# Mutating a nanobody against a bacterial antibiotic biosynthesis monooxygenase

Target, antibiotic biosynthesis monooxygenase: MSQIAIIVEFQLEPGKQAQFEKLIRAHAERSLKEEKGCLRFEVLQAIDSDGSLIADCIWLTELYESAEAVKEHEDSPRMPILGEAIGSLVANKRLIKAAII

Starting nanobody (VHH): QVQLQESGGGTVQPGGSLKLSCSAAPESYSSLKVVGWFRQAPGQEREFVAGINLDLGSTYYADSVKGRFTISRDNAMNAVYLQMNSVKAEDTAVYYCAADDMGLLSSKEKVYDYWGQGTQVTVSS

Modelled complex:
Amino acid sequence: MSQIAIIVEFQLEPGKQAQFEKLIRAHAERSLKEEKGCLRFEVLQAIDSDGSLIADCIWLTELYESAEAVKEHEDSPRMPILGEAIGSLVANKRLIKAAII
Amino acid sequence: QVQLQESGGGTVQPGGSLKLSCSAAPESYSSLKVVGWFRQAPGQEREFVAGINLDLGSTYYADSVKGRFTISRDNAMNAVYLQMNSVKAEDTAVYYCAADDMGLLSSKEKVYDYWGQGTQVTVSS
């Protein structure tokens, strides 16, 4: 049974980062607090190679104890509500799911 | 790999009605969270038509189709429908079903990871 990492890159609509951060930070806090299988949930501001901020680009890094923990997270009643709240703020997204080896 | 299949396209007279369907195999459909319809007329960019949250049933429409088109879901049949009423010549396009397993109900095509091959709708007198 491998731990599962999830990495999400969000490209946001211009001027929407503050709204997005508020919602996603609350989501991260609740996930860590309420889901036993959520081991890490970090909200990251993208930076370039010299450390300057890349505007409107936010990453999530998540770690779950198992595939079952990921399913519990994905099936949470909070997820569709969050998705509707942030959907219009997101211009593009990319999700990577990986097993720890 | 989620494969989406559109059906129901064809020729319809102005003011008429047409119903499009989007389906997937049960195991693929059960992983989906949102479905949207997009369309592309010749020489135009692909544009959003309507979207639905499969868990909540919430819907979102482009202004150009509000009041004329209705998106709906039948999760037991693993399908999403687009009811097109009072069609106009400007509705002539290839209609694409799109879906995603993240719950981002959005008008932005890059949010949707899975796409059908499209079905032609032609509104002609």

The site combined a helical stretch of the target, from Pro80 to Gly87, with the strand residues Phe10, Asn92, Lys93 and Leu95 and the loop residue Glu13. The binder's CDR2 met Pro80 and Glu84, while CDR3 spanned helix and strands. Numbering was sequential along each chain and followed no antibody scheme.

All structures and binding effects came from computation rather than measurement. Each mutant was compared with the baseline, the best design up to that point, which at first was the starting nanobody.

## CDR3 and CDR2 along the helix

L104E, in CDR3, was predicted to weaken the interaction with the target. Binder Leu104 had rested against target Gly83, Ile86 and Gly87. With glutamate there, the nanobody docked differently: Glu104 lay against target Ala26, His27 and Arg78, with a hydrogen bond to His27, a backbone hydrogen bond to Arg30 and a salt bridge to Arg78. The original nonpolar patch probably suited a charge poorly, and the new arrangement did not make up the loss.

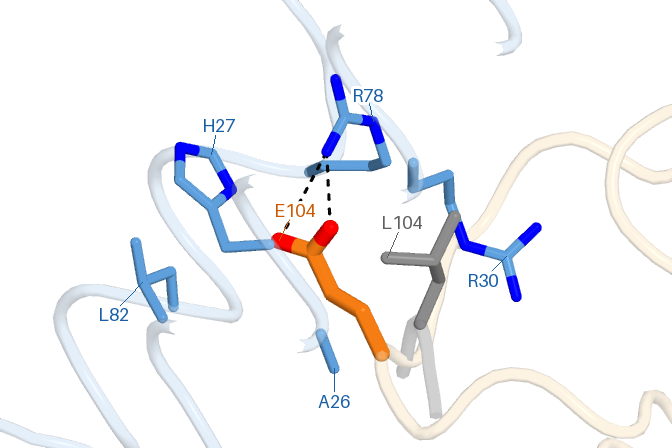
L104E with the old binder laid onto the new pose, showing the old side chain in gray, the new one in orange and target Ala26, His27, Arg30, Arg78 and Leu82 in blue. Only one of the repeated predictions is pictured each time, with dashes for its possible hydrogen bonds; only those that persist from model to model count as bonds in the text.

Once S58G was in the sequence, computed affinity was much lower. Ser58 of CDR2 had hydrogen-bonded to target Glu84, and the mutant could not be placed reliably on the target. Glycine offers a carboxylate no side-chain partner, and it may also have loosened the loop.

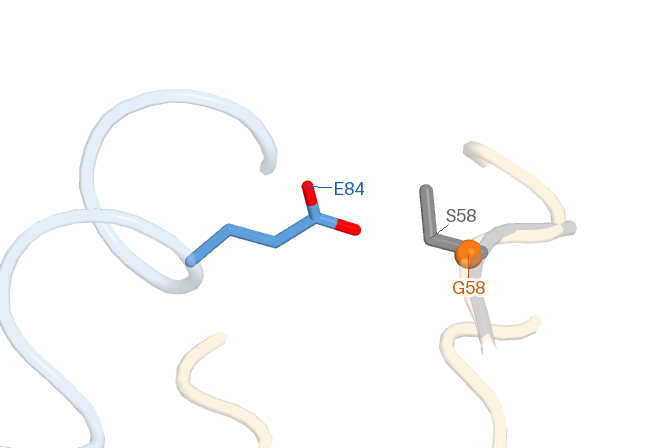
S58G overlaid on the baseline pose, beside target Glu84.

L105Y, in CDR3, appeared to leave modelled affinity lower. Leu105 had only grazed target Gly83, Glu84, Gly87 and Ser88. Tyr105 leaned on Glu84, and its backbone hydrogen-bonded to that of Gly83. These closer contacts did not explain the decline.

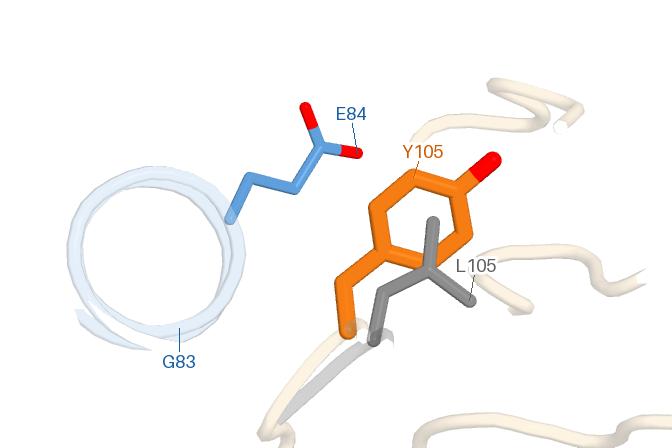
L105Y with target Gly83 and Glu84.

With L105W, the binder was expected to bind far less tightly. Leucine's light contact with the helix gave way to a model with no dependable binding mode. Since tyrosine had also lost ground, this position may have lacked comfortable room for an aromatic ring.

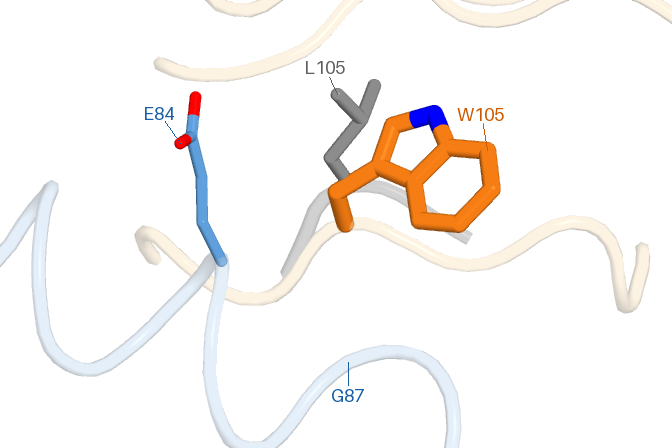
L105W overlaid on the baseline pose, near target Glu84 and Gly87.

The S58Q mutant was predicted to bind much less avidly than the baseline. Its placement was too uncertain to show whether anything replaced serine's hydrogen bond to target Glu84. Glutamine can also donate hydrogen bonds, so that ability alone was apparently not enough here.

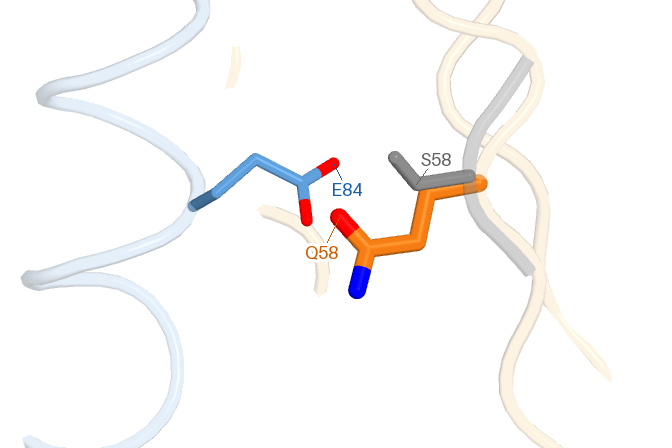
S58Q beside target Glu84.

## CDR3 at the end of the helix

Set against the baseline, S106D showed far inferior computed binding. Binder Ser106 had sat at the fringe of target Gly87 and Val90, and the mutant found no convincing pose. Backbone carbonyls at the C-terminal end of a helix carry partial negative charge, which could have disfavored aspartate.

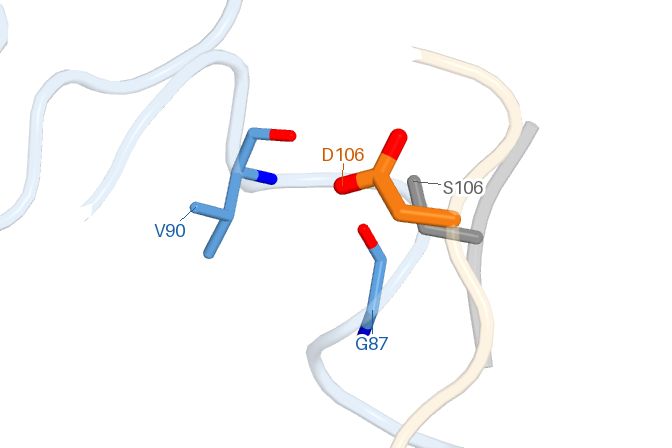
S106D overlaid on the baseline pose, near target Gly87 and Val90.

S106L weakened the predicted interaction. Leucine sat more fully against target Gly87 and Val90 than serine had, and binder Val111 gained contact with target Asn92 and Lys93. However, binder Leu104 lost its contact with Gly87. The extra bulk seemed to have shifted CDR3 at a neighbor's expense.

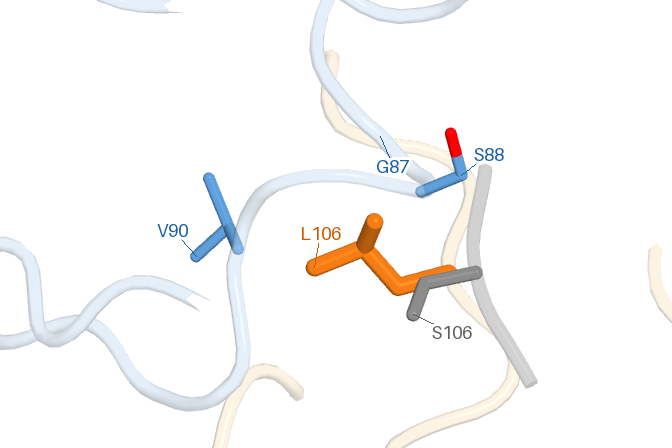
S106L with target Gly87, Ser88 and Val90.

## CDR2 facing target Pro80 and Glu84

With N53D in place, modelled affinity fell sharply. Binder Asn53 had brushed target Pro80 and Glu84, whereas the mutant yielded no trustworthy complex. Aspartate has nearly the same shape but replaces a hydrogen-bond donor with a negative charge, probably a poor match for Glu84.

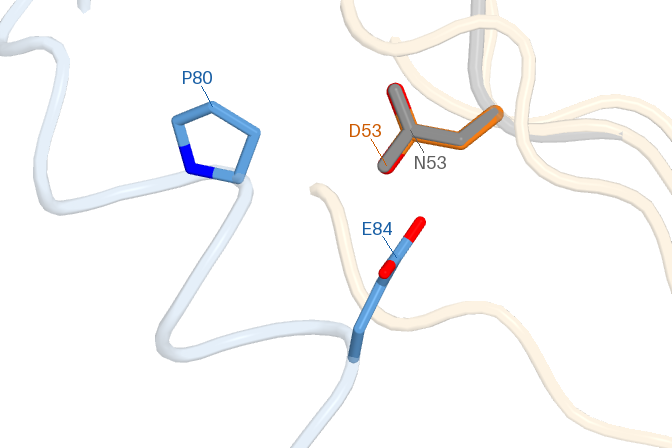
N53D overlaid on the baseline pose, near target Pro80 and Glu84.

N53Y seemed to leave predicted affinity far lower. Again no reliable pose emerged, so there were no new contacts to inspect. A large ring may not have fitted where asparagine had approached the helix.

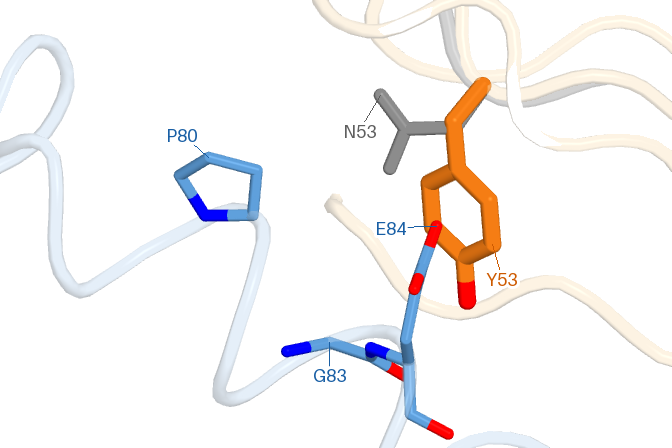
N53Y overlaid on the baseline pose, near target Pro80, Gly83 and Glu84.

With D55F, the nanobody was expected to bind less tightly. Both Asp55 and its replacement lay against target Pro80. Aromatic rings often pair well with proline, but no benefit appeared here, and the unchanged contact left the loss unexplained.

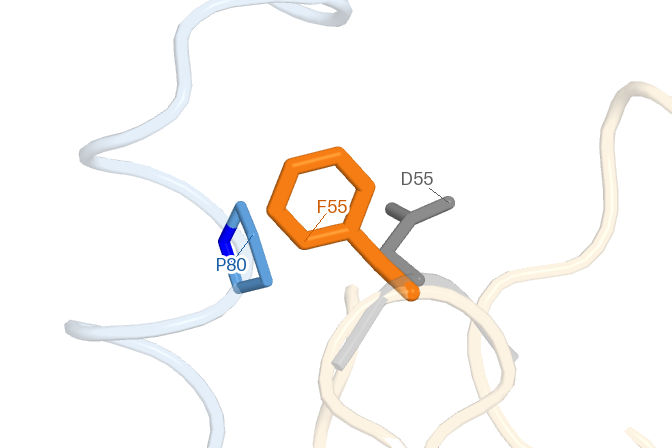
D55F beside target Pro80.

The S58K mutant was predicted to bind about as well as the baseline. Serine's hydrogen bond to target Glu84 disappeared, and lysine rested against that residue instead. Its positive charge may have offered compensation that glycine and glutamine could not, although no salt bridge was seen. The mutation was not kept, and the starting nanobody remained the baseline.

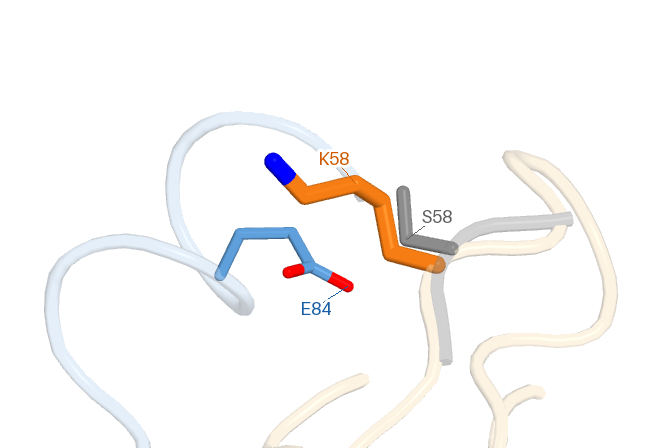
S58K beside target Glu84.

## The helix face from target Met79 to Ser88

Compared with the baseline, L104G was far inferior in computed binding. The mutation removed the side chain that had covered target Gly83, Ile86 and Gly87, and no well-defined docking remained. Helix glycines leave a shallow surface that a partner's side chain can fill. Together with L104E, this suggested that leucine's nonpolar bulk served as an anchor.

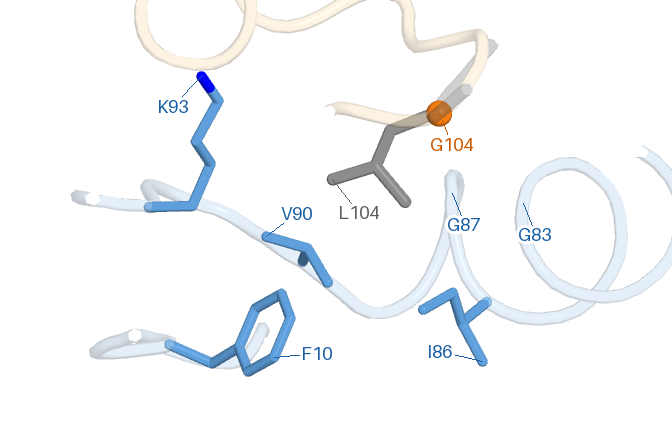
L104G overlaid on the baseline pose, with target Phe10, Gly83, Ile86, Gly87, Val90 and Lys93.

G103W, in CDR3, was predicted to strengthen the interaction. Gly103 had only skimmed target Pro80, Gly83 and Glu84, while Trp103 settled against Met79 and Pro80. The indole probably covered nonpolar surface that glycine could not reach. The same residue had fared badly at binder position 105, so the value of a large ring seemed to depend on its location. G103W was carried forward as the new baseline.

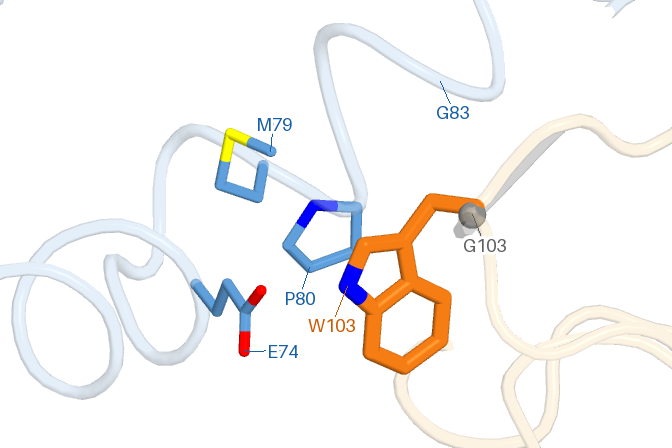
G103W with target Glu74, Met79, Pro80 and Gly83.

Once L104D was added to the G103W baseline, computed affinity was much lower. In that baseline, Leu104 lay against target Ile86, Gly87 and Lys93, but the mutant had no credible placement. Aspartate is short and costly to strip of water, so the result fitted the inference that this position needed a hydrophobic side chain.

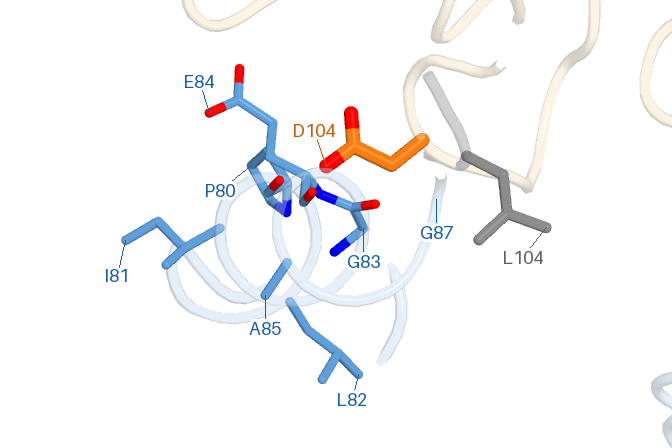
L104D overlaid on the baseline pose, with target Pro80 through Ala85 and Gly87.

D55K, in CDR2, appeared to leave modelled affinity higher. Lys55 touched target Pro80 just as aspartate and phenylalanine had, so the contacts alone did not account for the gain. One possibility was that a positive charge better suited a region bearing target Glu74, Asp75 and Glu84. The baseline became G103W/D55K.

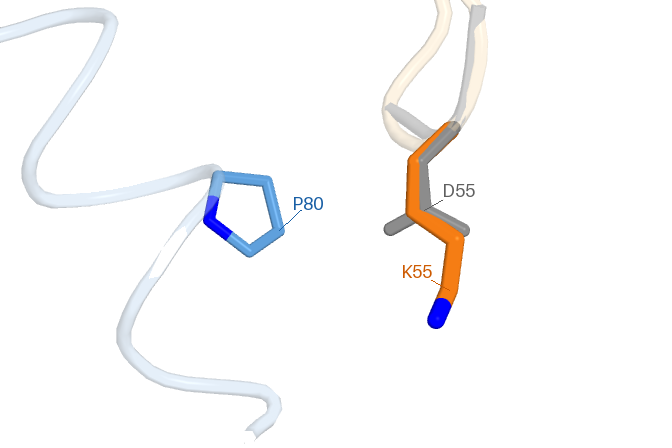
D55K beside target Pro80.

With S106R, the binder was expected to bind less tightly. In the baseline, Ser106 hydrogen-bonded to the backbone of target Gly87, while arginine lay against Gly87 and Ser88 without that bond. Elsewhere, binder Lys55 left target Pro80 and hydrogen-bonded to the backbone of target Asp75. Binder Leu56 and Lys110 also lost their packing against target Glu84 and Asn92, respectively. As with leucine, a larger residue here seemed to disturb other contacts, and serine was retained.

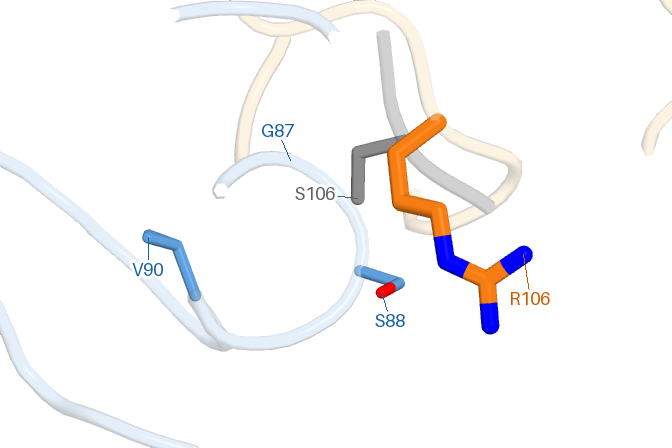
S106R with target Gly87, Ser88 and Val90.

## The whole interface

The best design was G103W/D55K. Its predicted binding was far better than that of the starting nanobody, and its interface was modelled with confidence.

Final nanobody: QVQLQESGGGTVQPGGSLKLSCSAAPESYSSLKVVGWFRQAPGQEREFVAGINLKLGSTYYADSVKGRFTISRDNAMNAVYLQMNSVKAEDTAVYYCAADDMWLLSSKEKVYDYWGQGTQVTVSS

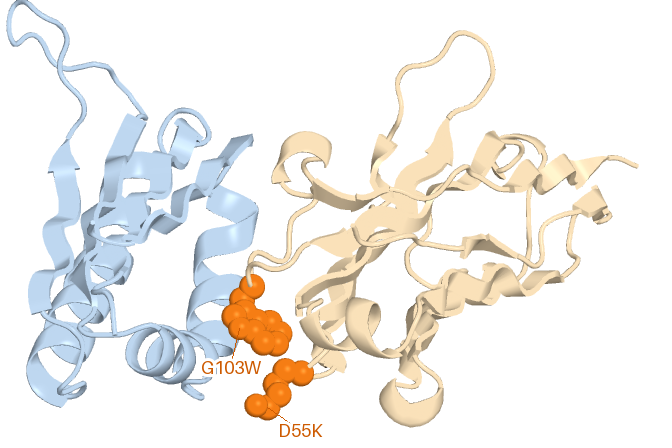
The final complex, with the target in pale blue, the binder in pale orange and the side chains introduced by G103W/D55K as orange spheres.

The predictions favored a hydrophobic center in CDR3: Met102 on target Phe10, Lys93 and Leu95, Trp103 on Met79 and Pro80, and Leu104 on Ile86, Gly87 and Lys93. Around it, binder Asp100 and Asp113 formed salt bridges with target Lys93, binder Lys108 paired with target Glu13, and binder Lys110 rested on target Asn92. Met102 and these charged binder residues were never mutated, so their importance was inferred from contacts alone.

In CDR2, the models favored lysine at 55 beside target Pro80, and the small hydrogen-bond donors Asn53 and Ser58 facing target Glu84, with lysine tolerated at 58. Binder Leu56, also untested, covered target Pro80, Ile81 and Glu84. At the end of the helix, a small serine at binder position 106 suited the backbone of target Gly87.

The changes to avoid in the binder, according to the predictions, were an acid or glycine at 104, aspartate at 53 or 106, glycine or glutamine at 58, bulky residues at 106, and the aromatic rings tried at 53, 55 and 105.